User: The target is uroporphyrinogen-III C-methyltransferase from Actinomycetes.

Target sequence: MRVVDVGKTAGHHPVPQERINEILVEEASRGHAVVRLKGGDPYVLGRGGEEREACEAHGIPVEVVPGVTSAVAVPAAAGIPVTHRGVARGFTVVTGHDEIPQLPTGGDHTLVLLMGVAALGRTAAQLVAHGRDAACPVAVVERGFRPDQRTTVGTLSTIAARAAEVGVAAPAVIVVGDVVRLSPAWESAEPPVSRR

Starting minibinder: RRRFRARLDDIVIIFDDVDDDDVRLFVNARRREFEAAAEAGDDEEDVVDAVDAIRDRPDDPDDPDAARAGQLLQFLGVMVFRLDR

Modelled complex:
Amino acid sequence: MRVVDVGKTAGHHPVPQERINEILVEEASRGHAVVRLKGGDPYVLGRGGEEREACEAHGIPVEVVPGVTSAVAVPAAAGIPVTHRGVARGFTVVTGHDEIPQLPTGGDHTLVLLMGVAALGRTAAQLVAHGRDAACPVAVVERGFRPDQRTTVGTLSTIAARAAEVGVAAPAVIVVGDVVRLSPAWESAEPPVSRR
Amino acid sequence: RRRFRARLDDIVIIFDDVDDDDVRLFVNARRREFEAAAEAGDDEEDVVDAVDAIRDRPDDPDDPDAARAGQLLQFLGVMVFRLDR
């Protein structure tokens, strides 16, 4: 059994997707059973559809074992359902700032941001500029399902300052919406006088 | 479902953006599944069934890593590519 890391090669840069596709075809064409490990689910922002297409174009079939995407699993680790009856009926997974102008703006639609924490202040400002309430709840969940998991909560207007104060770092998932209030971290962060 | 039977030496694991410790946990769980099959006289295993077996393995107080591997695989997707035989 051989293990190949395509995320840490030559100068610490990831292998380009086209080269990953070539490696899959090459190894399978040699008669190997190629086991492709992906964080979360192959078909949720994992480029598994492209990998399948490349292999099938060479007569190489694929079987998929799904995994729970971090877009829903990491919020769940912090007690945040991405949907909740009477609170949020839907969610959108967001990977780029260019998507923001077209996103639903109500607190009853959950945004799950996979854009990293370095631009958190810019992201929050853009969401408000494009129609989200500045008081909309936000959670940042660092290192989901790890012993050092940490949840930082606030609002779009406060989350960047909170994140800087606690030293929030990648890897992290950001949740925006009324469902954030369902997290135990939300109750712990609010003073008792202001909570309801 | 398509069946992909393989010997341990026929398997290539390819990953990106998965923690190295999680990859080691997965690799060690795979190796243990093959070792158990080999003791029963079978040198091949269906690669997908073996992933499912690791996922569904009950807690074992003598192997605490078995439960961790099963939990890990709920959050890792797997694609298995192999030519038909």

All structures and binding effects here are computed predictions, not measurements.

Would the Q74L variant be predicted to bind the target less well than the starting design?

Reply: Yes, it is predicted to bind less well. In the binder's third helix, Q74 makes a backbone hydrogen bond with target V68, and leucine keeps it. Elsewhere, binder I54 gains target V35, while binder R2 loses target P61 and E63. The contacts at the edited position do not explain the drop. The starting design remains the current lead.

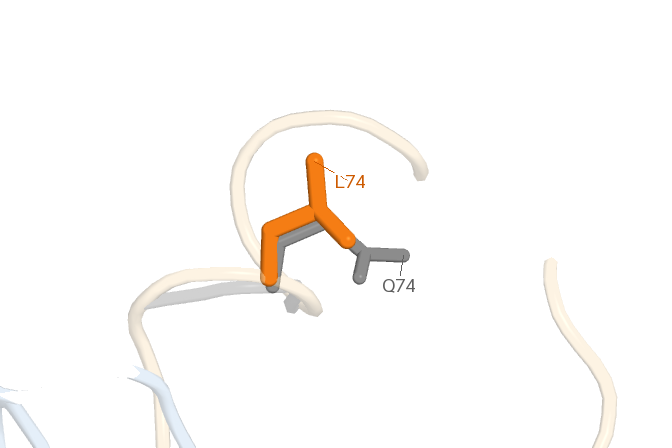
Q74L, with the old side chain gray and the new one orange; target residues, blue in the close-ups, are too distant to appear here. These views use one predicted model apiece and draw its polar contacts as dashes; the text goes by what most predictions agree on, which may be fewer bonds.

User: Would one expect F15P to bind less well than the current lead?

Reply: Yes, far weaker binding is predicted. F15, in the binder's first strand, rests against target V3, V4, D5 and L37 and hydrogen-bonds to the backbone of V4 and V6. With proline the pose shifts, and the residue only grazes target M1 and H32. Proline lacks a backbone NH, so it probably breaks the strand pairing. The edit is dropped.

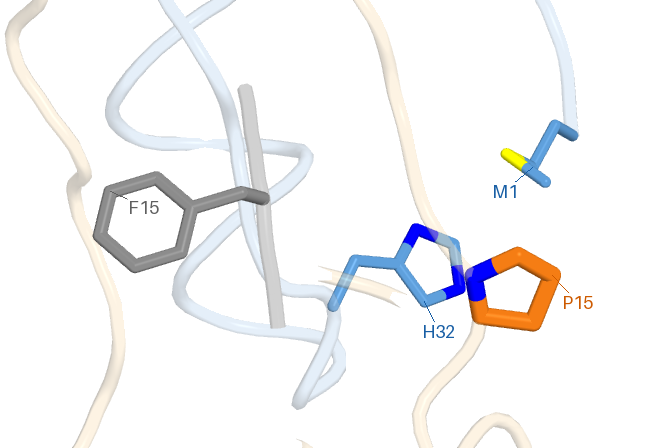
F15P near target M1 and H32, with the old binder overlaid on the new pose.

User: With V18L, does the modelled binder become less sticky toward the target?

Reply: No, it is predicted to become stickier. In the binder loop after the first strand, V18 contacts target K38, whereas L18 lies against target L37. Binder V27 also gains target V3. The longer side chain plausibly finds a better hydrophobic partner in L37. The V18L design becomes the current lead.

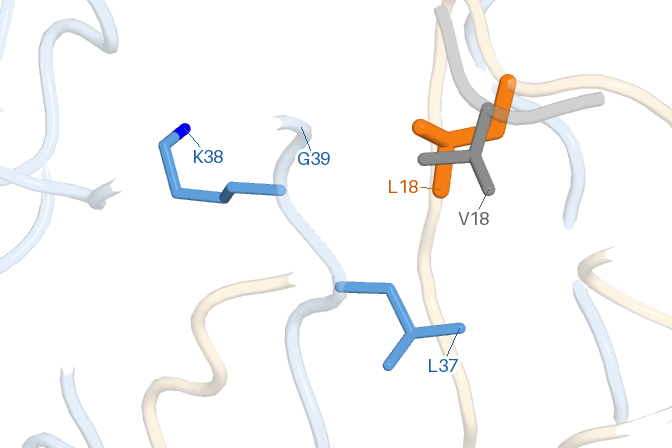
V18L beside target L37, K38 and G39.

User: Would F75H be expected to bind less well than this new lead?

Reply: No, it is expected to bind about as well. F75, in the binder's third helix, touches target V68, A73 and F145 and makes a backbone hydrogen bond with G40. Histidine keeps only the packing against F145 and bonds to the backbone of V68 instead, while binder M79 gains target R52. A smaller, more polar ring seems tolerable here, but the lead keeps F75.

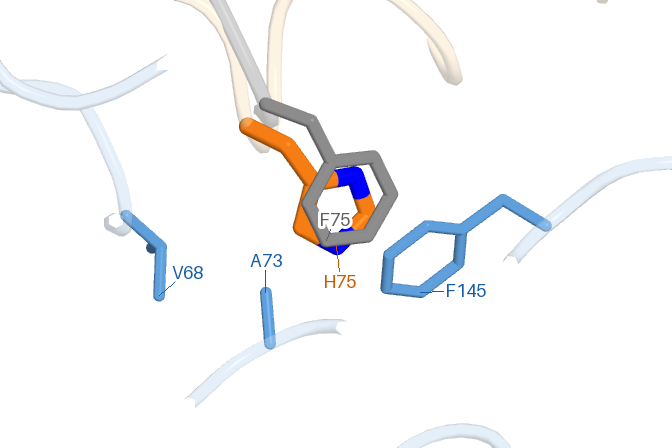
F75H with target V68, A73 and F145.

User: Is weaker binding predicted for F15V?

Reply: No, comparable binding is expected. Valine preserves the binder's backbone bonds to target V4 and V6 and its contact with D5, trading packing on V3 and V4 for L37. It is hydrophobic and well suited to strands, which may be why it can stand in for phenylalanine. The current lead is unchanged.

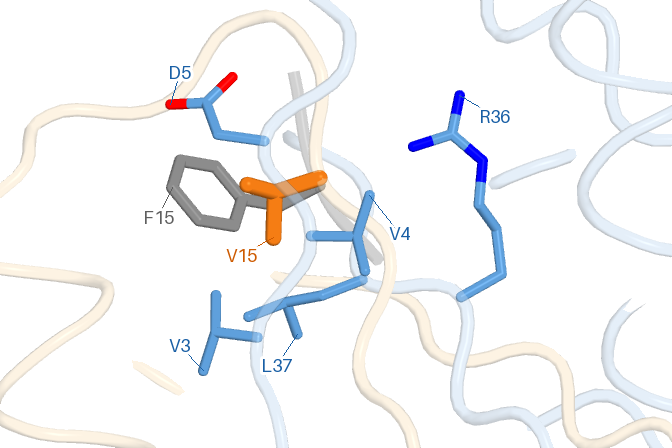
F15V among target V3, V4, D5, R36 and L37.

User: Is F81I predicted to make the binder less sticky?

Reply: Yes, the prediction is a less sticky binder. F81, in the binder's second strand, nestles among target L24, V34, R36, E51, C55 and V62. Isoleucine retains the backbone bond to V34 but no longer reaches R36 or E51, which binder M79 now touches. The broad aromatic ring probably fills this largely hydrophobic pocket more completely, and F81 stays.

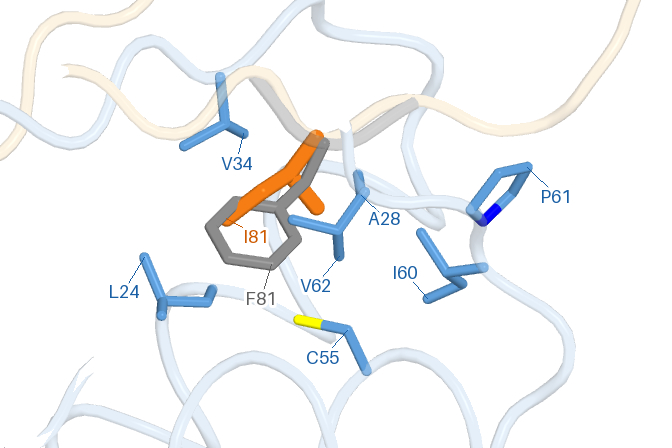
F81I surrounded by target L24, V34, C55, I60 and V62.

User: Would F15L be predicted to bind less well than the current lead?

Reply: Yes, it is predicted to bind far less well. Like phenylalanine, leucine bonds to the backbone of target V4 and V6 and touches V3 and D5, though its side chain exchanges V4 for L37. Farther away, binder L8 stops packing against target M1 and binder R2 loses target E63, while other contacts form. These changes do not explain so large a drop. Leucine's weaker preference for strands, compared with phenylalanine or valine, may contribute. The edit is set aside.

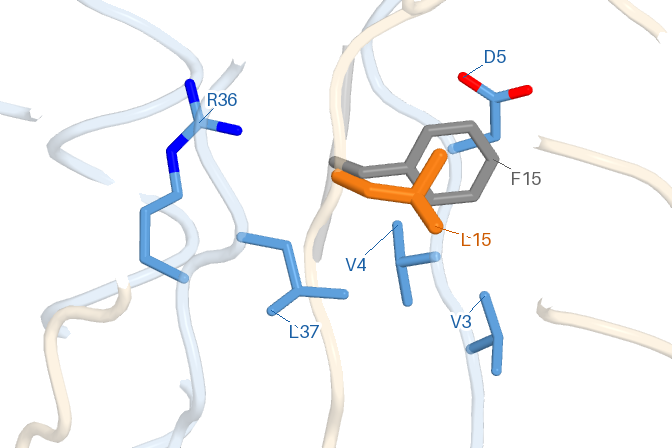
F15L beside target V3, V4, D5, R36 and L37.

User: Would one expect I14Y to bind less well?

Reply: Yes, weaker binding is expected. In the binder's first strand, I14 sits against target V6, V34 and R36. Tyrosine keeps the backbone bonds to target V35 and L37, gives up R36 and extends toward V4, I23 and E27. Touching more residues need not mean a better fit: the bulky ring and its hydroxyl may be awkward in a space that suits isoleucine. The lead retains I14.

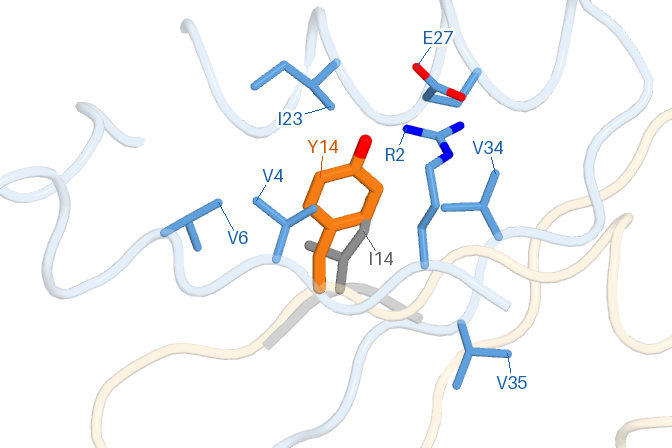
I14Y with target V4, V6, I23, E27 and V34.

User: With I11Q, does the modelled binder become less sticky?

Reply: Yes, it is predicted to be far less sticky. I11 begins the binder's first strand, leaning on target M1 and pairing with the backbone of target R2. The glutamine variant cannot be placed reliably on the target, so its contacts are unknown. A polar amide may be a poor substitute for hydrophobic packing here. The edit is not kept.

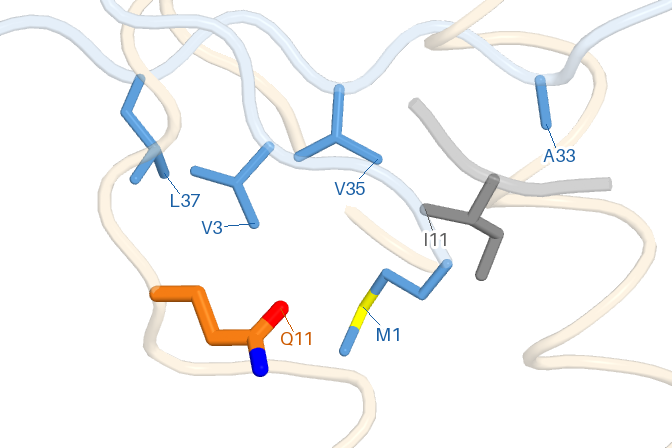
I11Q overlaid on the earlier design's pose, near target M1, V3, A33, V35 and L37.

User: Would F15G be expected to bind less well than the current lead?

Reply: Yes, it is expected to bind far less well. The backbone bonds to target V4 and V6 survive, but glycine has no side chain to lay against V3, V4 and D5. Binder L18 picks up target V3 and V4, apparently without compensating. Lost packing and a floppier strand are both plausible causes. F15 stays.

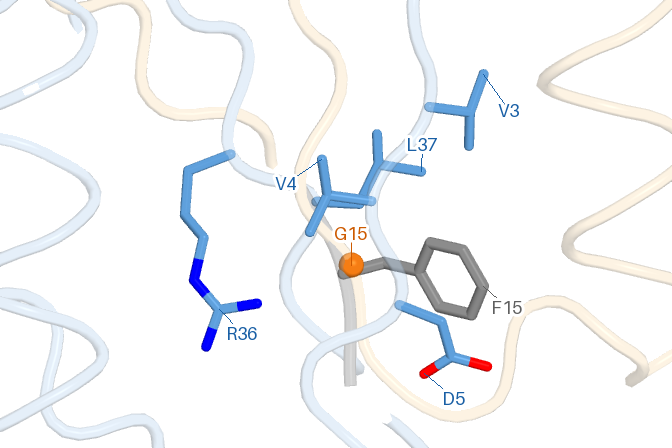
F15G with target V3, V4, D5, R36 and L37.

User: Is weaker binding expected from I11D?

Reply: Yes, far weaker binding is predicted. Where binder I11 contacts target M1 and R2, the aspartate variant yields no trustworthy arrangement from which to read contacts. Since a neutral polar residue and a charged one both fare badly, the position probably needs a hydrophobic side chain. The current lead stands.

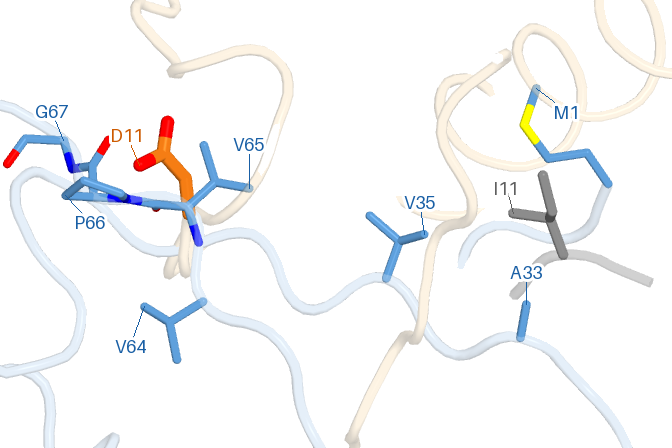
I11D superimposed on the earlier design's pose, near target M1, A33, V35 and V65.

User: Is R30L predicted to make the binder less sticky?

Reply: No, it is predicted to become far stickier. R30, in the binder's first helix, rests on target M1, which leucine only brushes. Elsewhere, binder R3, M79 and F81 gain target P61, R52 and I60 respectively, while binder R1 and R2 lose contacts around target P61 and E63. Direct contact by L30 does not explain the gain. Leucine may help the helix settle, or removing a charge near hydrophobic surfaces may help. V18L+R30L becomes the current lead.

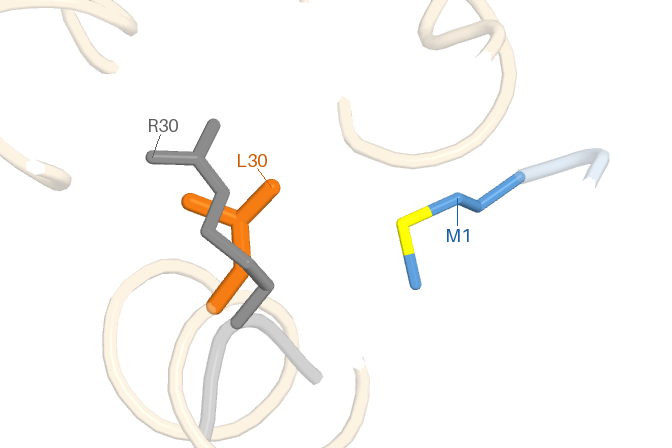
R30L next to target M1.

User: Would V27A be expected to bind less well than that lead?

Reply: No, it is expected to bind about as well. V27, also in the binder's first helix, contacts target M1 and V3, and the shorter alanine scarcely reaches either. Meanwhile, binder L18, V23 and M79 gain target K38, L37 and R36 respectively. Either valine's packing matters little or these gains offset its loss. The edit is not carried forward.

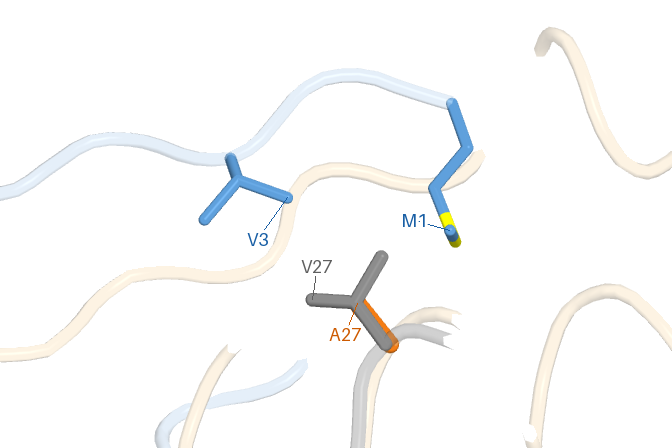
V27A beside target M1 and V3.

User: Would one expect L83M to bind less well?

Reply: No, comparable binding is predicted. L83, in the loop after the binder's second strand, touches target A28, S29 and I60, while methionine keeps only I60. Hydrophobic contact with I60 may be sufficient here. The lead keeps L83.

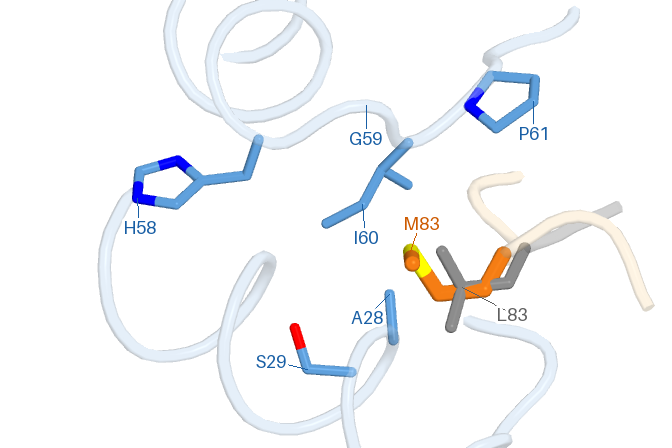
L83M near target A28, S29 and I60.

User: With D9F, does the modelled binder become less sticky?

Reply: No, it is predicted to be about equally sticky. D9 lies in the loop before the binder's first strand and only skims target M1, as does phenylalanine. A large hydrophobic side chain presumably adds little when it has so little to rest against. This step leaves the lead unchanged.

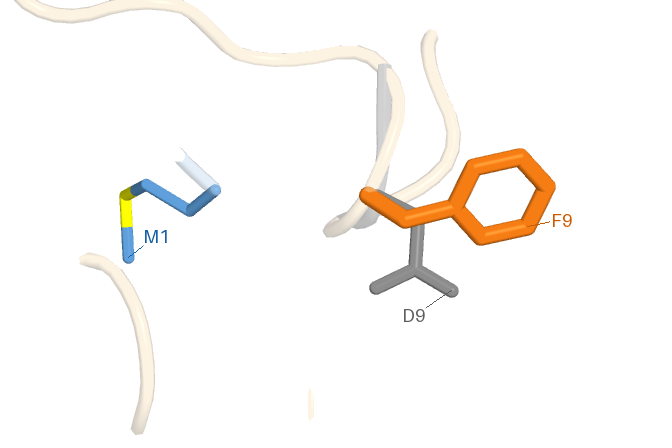
D9F alongside target M1.

User: Would R3K be expected to bind less well than the current lead?

Reply: No, it is expected to bind about as well. R3, in the binder's N-terminal loop, lies against target P61, whereas lysine makes no lasting contact. Binder R2 takes over P61, and binder R1 and R2 regain target E63 as binder V48 loses it. The neighboring arginines seem able to substitute for one another. R3 stays.

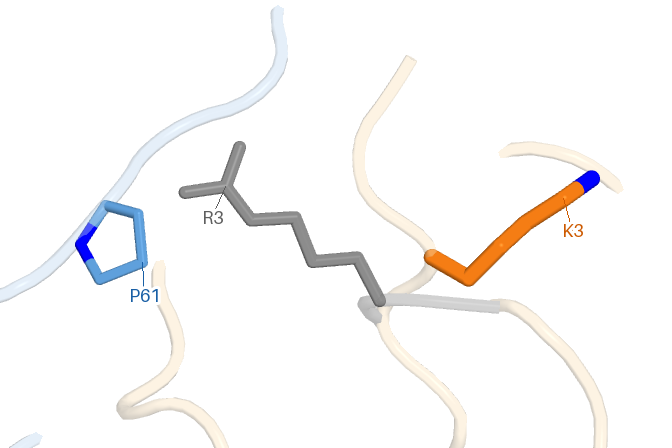
R3K near target P61.

User: Is weaker binding predicted for F75V?

Reply: No, comparable binding is expected. Valine keeps the binder's backbone bond to target G40 and its contact with F145, but loses V68 and A73. Histidine also retains F145, so together the two steps suggest that phenylalanine's wider packing is dispensable. The current lead is unchanged.

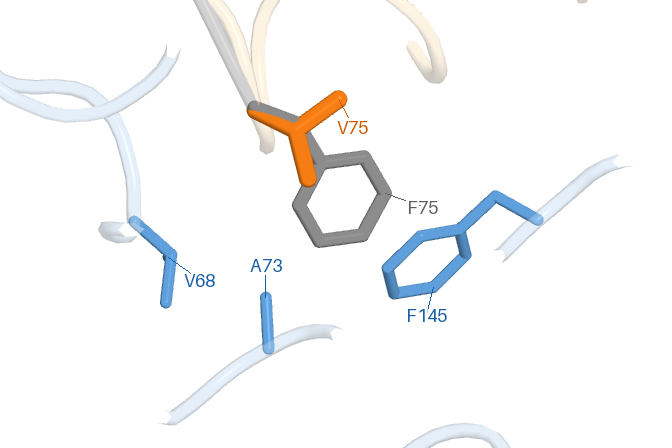
F75V beside target V68, A73 and F145.

User: Which design comes out best overall?

Reply: V18L+R30L, which is predicted to bind far better than the starting design and has a confidently modelled interface.

Final sequence: RRRFRARLDDIVIIFDDLDDDDVRLFVNALRREFEAAAEAGDDEEDVVDAVDAIRDRPDDPDDPDAARAGQLLQFLGVMVFRLDR

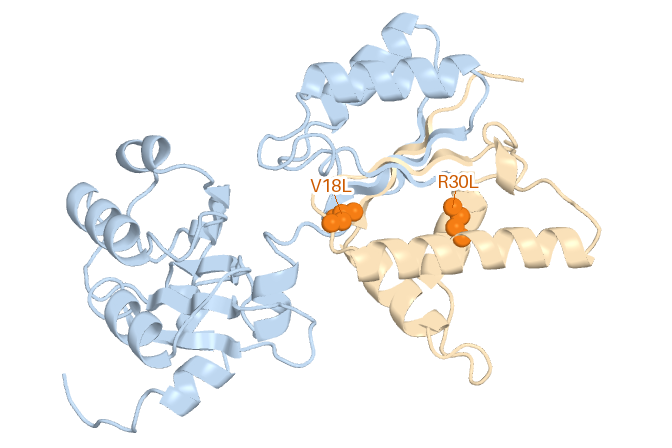
The final complex, with the target pale blue, the binder pale orange and the side chains changed by V18L+R30L as orange spheres.

User: What does this target want from a binder?

Reply: The predictions favor a binder whose two strands pair with the target's backbone and lay hydrophobic side chains against it. The first, binder I11 to F15, runs between target R2 to V6 and A33 to L37. The second, binder L76 to F81, runs between target V34 to G40 and E63 to V65.

On those binder strands, the predictions favor a hydrophobic residue at 11, isoleucine over tyrosine at 14, strand-friendly phenylalanine or valine at 15, and phenylalanine's ring over isoleucine at 81. Outside them, they favor leucine at 18, against target L37, as well as leucine at 30 and glutamine at 74, although the contacts leave those last two preferences unexplained. Binder positions 3, 9, 27, 75 and 83 tolerate the edits tried, without a clear gain.

For predicted binding, the choices to avoid in the binder are polar or charged residues at 11, tyrosine at 14, proline, glycine or leucine at 15, leucine at 74 and isoleucine at 81.